Side-chain replacements in a minibinder against a MarR-type protein

An arginine, long and positively charged, projects from a helix of the target, a helix-turn-helix MarR-type domain-containing protein from Actinomycetes. Around it, helices and loops present a mixture of greasy and acidic side chains. This is the site addressed by a helical minibinder of 71 residues.

Target sequence: MANALPLALPDSIMSASWDTDFFEILDVPFDFTRQPDPIPATLRPERRVPLALLLVAKSRGSGASWKALQLLNWAVRDPNNMDLLVALRNSQDMPERPLVRLDPALDRALDLAVGLELLEQKSSRVFQLTASGRRVVEDLNKTEIFIRERELLALLPGKLTQKEVQRVLEWRTA

Starting binder: SAEELFREFIRRLRRRYPEEADFIEFVYLLQGGDLSSDALERLYRALIGDRDPEVYREFEEFLERYRRARR

Modelled complex:
């Protein structure tokens, strides 16, 4: 890995691209499923690869579900979103369901990370750090890369479990 | 050392181009700290281009010192 990294992979190599029908199966808020995004040739998905690795590392166990990753990605964009995630994890009542928008840039970054062999895709919905990916995450924590997002992730104690992700996504107002 | 020169350049670049600096440093990490001056120049041109002549001058000065330190 250290001596063989291509600068960027062409989007056409990423055969594991996410299908829009896949989003309709997720049973999430309407806006969560209404953001299909054609991939512009010059978008910056490669810039999000380090963040994608950090989000997978925050998930409990050896695999992170796509839902958990989108939730964590939403949470690190804004301290208010992270506060809501922490509150929901702690089973606090909320007056209304938070609006979580899917981020196609994260999906593309995950595909790139798999192509770079930093992630292994265990299924269409589950990603895992490879040994190389774990080493990269360790190195990232020694830098200022995505420092703001890493500080927000630190506000969520421990690792996010699949049960917690499911509970948060199934939370409903009375 | 080449690593110290790289880290100082990235620190300065991050003040003006934080996302671009993060990505260049990420590529450096993936290459195990073995990133050639040619690869650095291609990264800079792809990410920043000619938008900032003052920063480009700093980049060229860094590259010259970096090239020498890697020998």

All structures and outcomes here come from computation, and none from experiment. Each variant makes one replacement in the baseline, the best design so far, and is compared with it.

Variant 1. Asp22Ala changes a residue in the binder's second helix that rests against target Ile145 and hydrogen-bonds to the backbone of target Phe146. Applied to this binder, it yields a much looser predicted complex. No reliable binding arrangement emerges, probably because a methyl group cannot make that hydrogen bond.

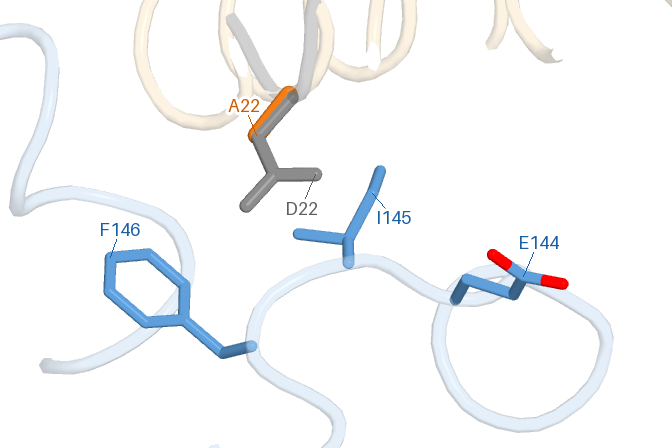
Asp22Ala beside target Glu144, Ile145 and Phe146, with the old side chain gray, the new one orange and target residues blue. Throughout, dashed lines are the polar contacts of just the one model drawn; only those that persist from model to model count as bonds in the text.

Variant 2. Leu30Phe replaces a second-helix leucine that only grazes target Leu118 and Val136. Under this replacement, the modelled interface becomes far weaker. The binder finds no convincing placement, which suggests that light contact need not mean room for a rigid ring.

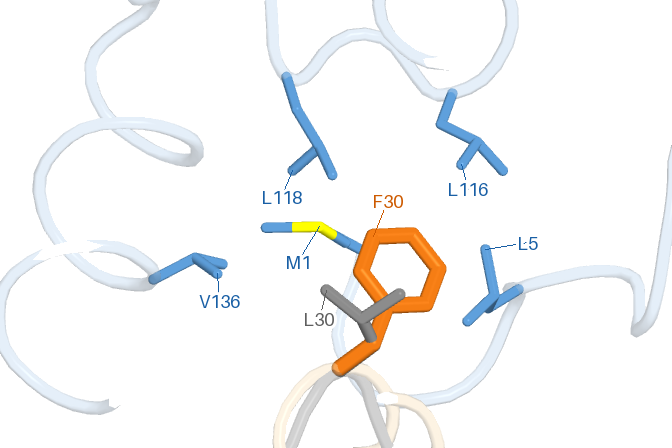
Leu30Phe near target Leu116, Leu118 and Val136.

Variant 3. Glu19Gln alters a second-helix glutamate that forms salt bridges with target Arg44 and Arg47. The complex is predicted to form much less readily. The binder shifts, and Gln19 merely brushes Arg47. Glutamine has nearly the shape of glutamate, so the missing negative charge is the likely cause.

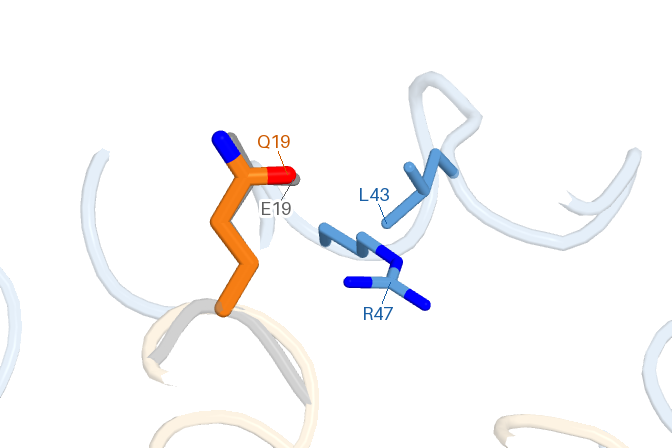
Glu19Gln with target Leu43 and Arg47.

Variant 4. Arg14Asn shortens a residue of the first helix that lies against target Glu144 and forms a salt bridge with it. Carrying it, the binder is expected to bind far worse than the baseline. No dependable complex appears; asparagine may simply be unable to reach Glu144.

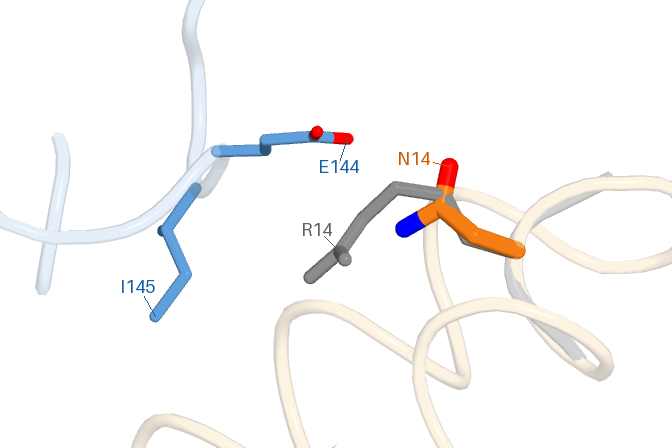
Arg14Asn near target Glu144 and Ile145.

Variant 5. Arg14Ser puts a still smaller polar residue in place of the same partner of target Glu144. It yields a much looser binder in the prediction, again without a settled placement. Serine and asparagine both give up length and charge together, so these variants cannot tell us which matters.

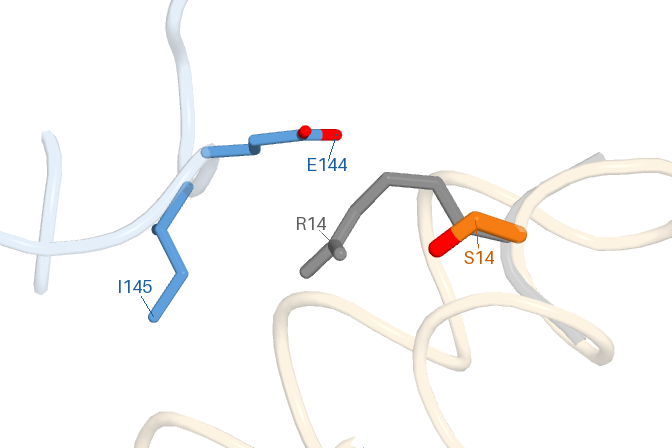
Arg14Ser near target Glu144 and Ile145.

Variant 6. Asp22Ile returns to the aspartate that touches target Ile145 and bonds to the Phe146 backbone. The computed interface becomes far weaker, and its geometry is unresolved. A greasy side chain might seem a natural neighbor for Ile145, but it presumably leaves the backbone without a polar partner.

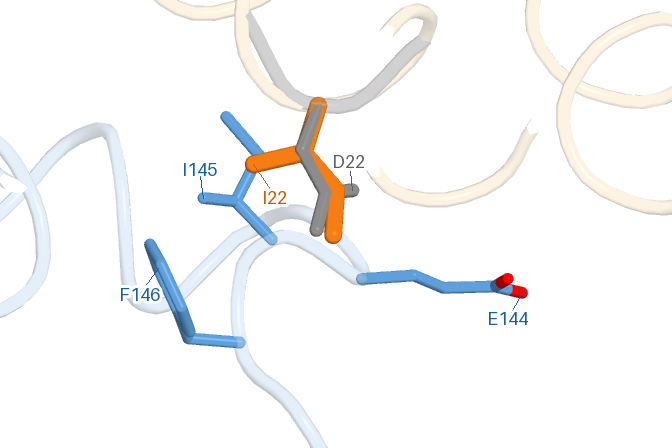
Asp22Ile beside target Glu144, Ile145 and Phe146.

Variant 7. Asp22Met offers a longer, flexible side chain to the same target residues, Ile145 and Phe146. The complex is predicted to form far less readily, with no trustworthy arrangement. Small, branched and flexible nonpolar residues have now fared alike, pointing to the aspartate's hydrogen bond as what they lack.

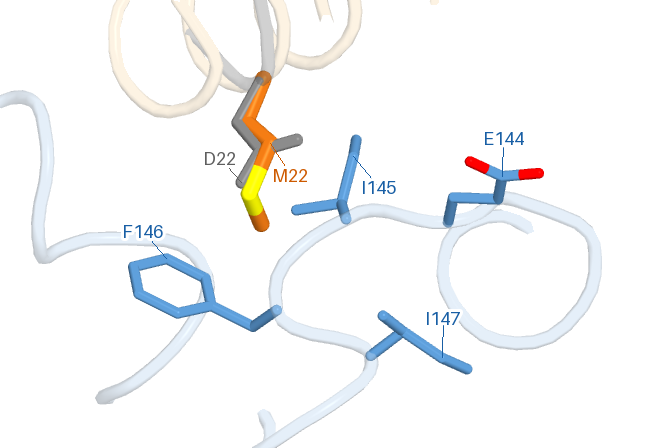
Asp22Met beside target Ile145, Phe146 and Ile147.

Variant 8. Leu5Glu changes a first-helix leucine that has no lasting contact with the target. Carrying it, the binder is predicted to bind better, and this design becomes the baseline. Glu5 makes no lasting contact either. The binder shifts, and its Arg14 loses the salt bridge to target Glu144 while still lying against that residue. The contacts do not explain the gain, though an effect on the binder's own helices or charge is possible.

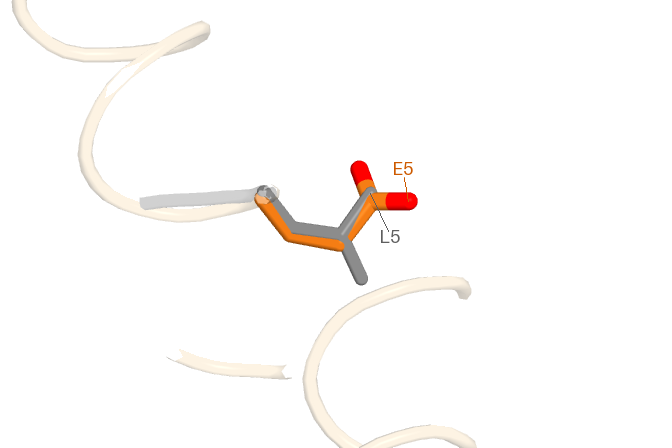
Leu5Glu, with no target residue near enough to draw.

Variant 9. Phe23Tyr adds a hydroxyl to a second-helix ring that, in the new baseline, nestles against target Phe22, Glu46 and Arg47. It yields a much looser modelled complex. The binder moves, and Tyr23 keeps only the contact with Arg47. The hydroxyl is probably awkward to accommodate where the plain ring sat.

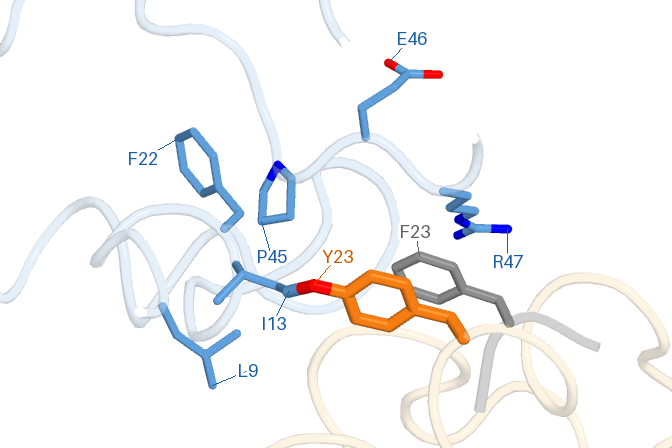
Phe23Tyr among target Phe22, Glu46 and Arg47.

Variant 10. Gln31Arg lengthens and charges a second-helix residue that has no persistent target contact. Under this replacement, the predicted interface becomes stronger, so it joins Leu5Glu in the baseline. The binder shifts, and Arg31 hydrogen-bonds to the backbone of target Leu26. Arginine's reach and its hydrogen-bond donors plausibly let it engage a carbonyl that glutamine did not.

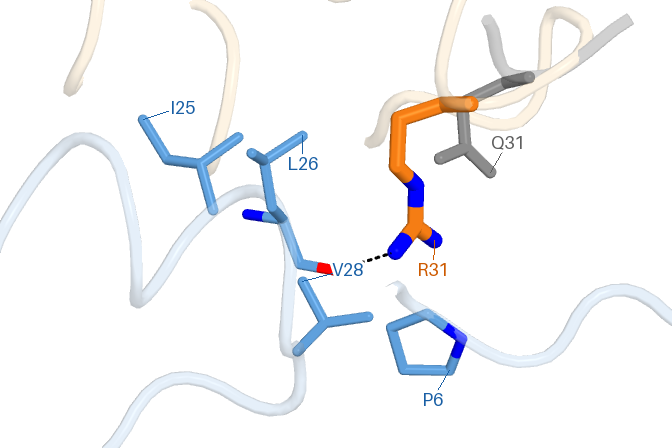
Gln31Arg near target Ile25, Leu26 and Val28.

Variant 11. Phe23Tyr is now made with binder Arg31 present, the original ring still touching target Phe22, Glu46 and Arg47. The complex is predicted to form less readily, though the penalty is smaller than before. Tyr23 keeps all those neighbors, and binder Leu30 gains contact with target Val136. The contacts alone do not account for the loss; burying a hydroxyl without a hydrogen-bond partner may be the cost.

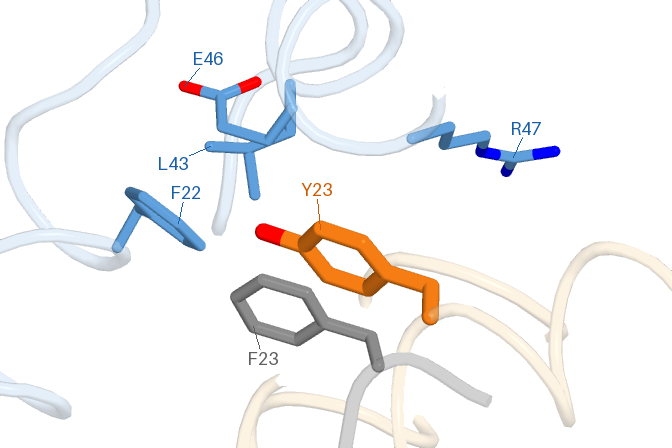
Phe23Tyr with target Phe22, Leu43, Glu46 and Arg47.

Variant 12. Phe23Arg exchanges that same ring, set against target Phe22, Glu46 and Arg47, for a charged chain. Carrying it, the binder is expected to bind far worse than the baseline, and no credible placement is found. Although Glu46 could offer a salt bridge, Arg47 brings a like charge. Taken with tyrosine, this suggests the spot prefers a nonpolar ring.

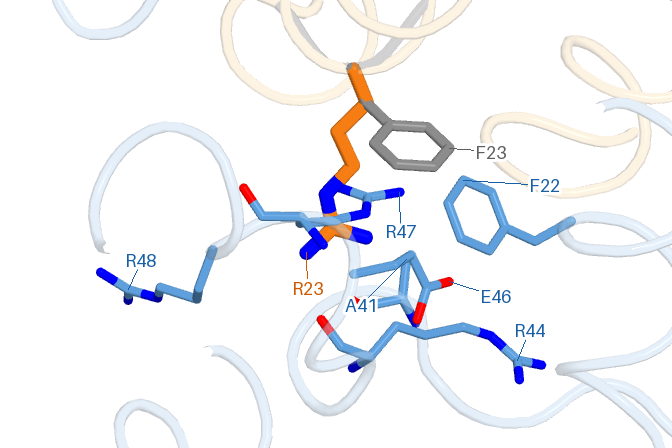
Phe23Arg among target Phe22, Glu46, Arg47 and Arg48.

Variant 13. Glu25Trp replaces a second-helix glutamate lying along target Thr143 and Ile145. It yields a much looser predicted complex. Trp25 keeps both contacts and adds target Glu144, while binder Leu30 meets target Val136. However, the binder shifts and its Arg31 loses the bond to target Leu26. The bulky ring seems to gain local contact at the expense of the overall fit.

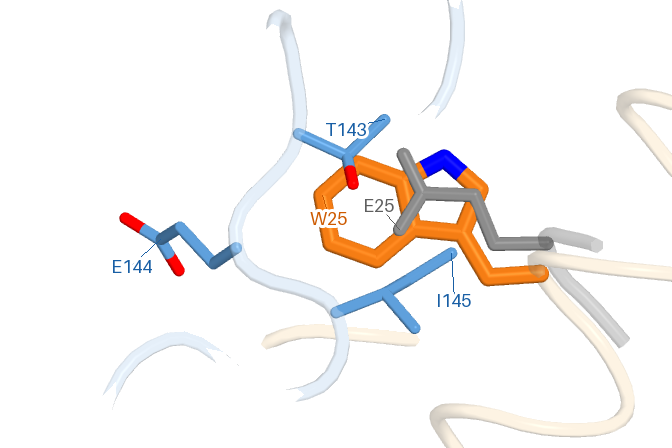
Glu25Trp against target Thr143, Glu144 and Ile145.

Variant 14. Arg14Val removes the arginine that now lies against target Glu144 without a salt bridge. The computed interface becomes weaker. Val14 has no lasting target contact, and the binder moves: its Phe26 and Leu30 gain target Val136, and its Leu35 gains target Leu116. Meanwhile binder Phe23 loses target Phe22, Glu25 loses target Thr143, and Arg31 loses its backbone bond. With asparagine and serine, this suggests that a long side chain here helps position the binder.

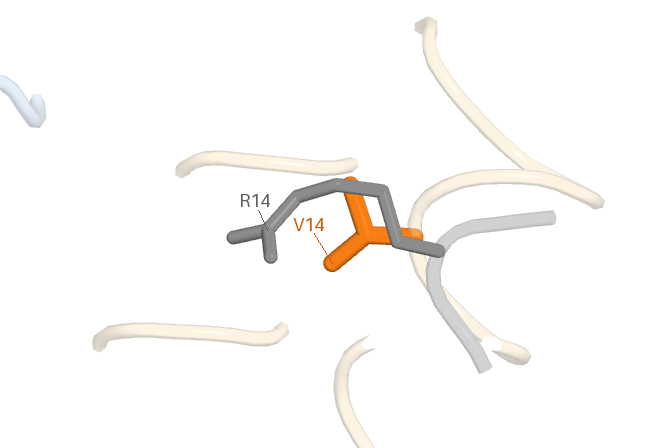
Arg14Val, with no target residue close enough to show.

Variant 15. Leu43Phe enlarges a residue in the binder's third helix that rests on target Ile25. The complex is predicted to form less readily. Phe43 still touches Ile25, and in the shifted arrangement binder Leu30 meets target Val136 and binder Ala39 meets target Glu24. The ring finds no new partner itself and may fit less comfortably than leucine.

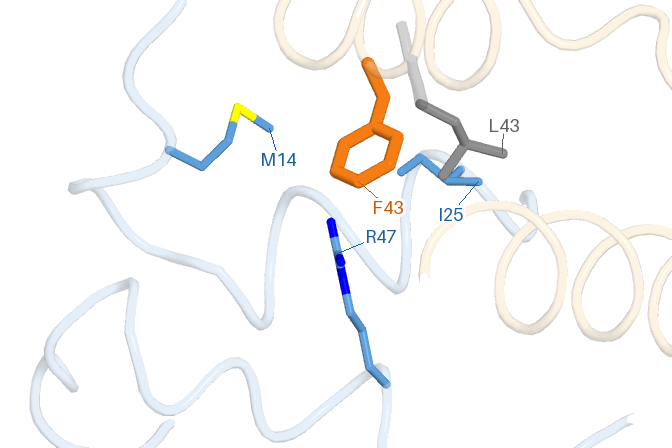
Leu43Phe near target Met14, Ile25 and Arg47.

Variant 16. Leu43Tyr places a hydroxyl-bearing ring at the same contact with target Ile25. Carrying it, the binder is predicted to bind about like the baseline, which is retained. Tyr43 touches Ile25 and also lies against and hydrogen-bonds to target Glu46. The binder shifts, bringing its Val27, Leu30 and Ala39 against target Ile25, Val136 and Glu24, respectively. Since phenylalanine lacks only the hydroxyl, the hydrogen bond may repay the cost of the ring.

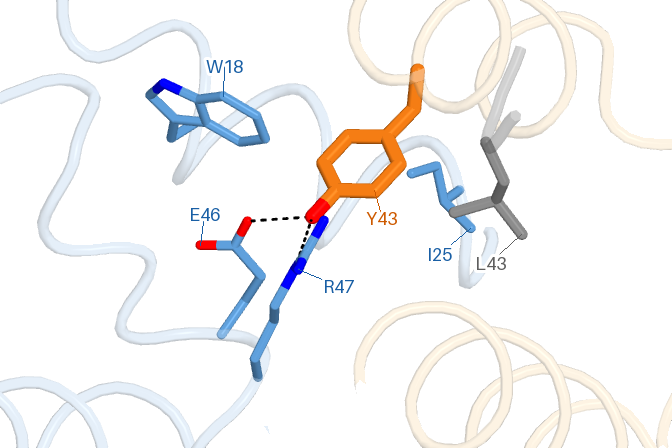
Leu43Tyr near target Trp18, Ile25, Glu46 and Arg47.

The best design is variant 10, which carries Leu5Glu and Gln31Arg. Its interface is modelled with confidence, and it is predicted to bind far better than the starting binder.

Final sequence: SAEEEFREFIRRLRRRYPEEADFIEFVYLLRGGDLSSDALERLYRALIGDRDPEVYREFEEFLERYRRARR

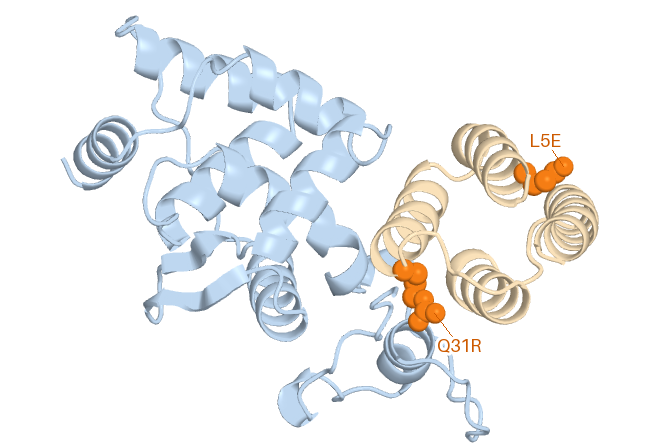
The whole final complex, with the target pale blue, the binder pale orange and the side chains at positions 5 and 31 as orange spheres.

The predictions favor a binder whose second helix combines nonpolar packing with well-placed polar groups. Binder Glu19 supplies a negative charge for target Arg47, Asp22 bonds to the backbone of target Phe146, and Arg31 reaches the backbone of target Leu26. Between them, binder Phe23 sets a plain aromatic ring against target Phe22, Glu46 and Arg47. Binder Glu20 also pairs with Arg47, Phe26 covers target Val49 and Pro50, and Leu29 meets target Asp139 and Leu140, although these positions were not varied.

On the flanking helices, the predictions favor a long arginine at binder position 14 beside target Glu144, leucine or tyrosine at 43 over target Ile25, and glutamate over leucine at 5, away from the interface. They disfavor neutralizing 19, nonpolar residues at 22, added polarity at 23, short side chains at 14, and bulky rings at 25 and 30, as well as phenylalanine at 43. Extra contacts alone are a poor guide, especially when the binder gives up existing ones to make them.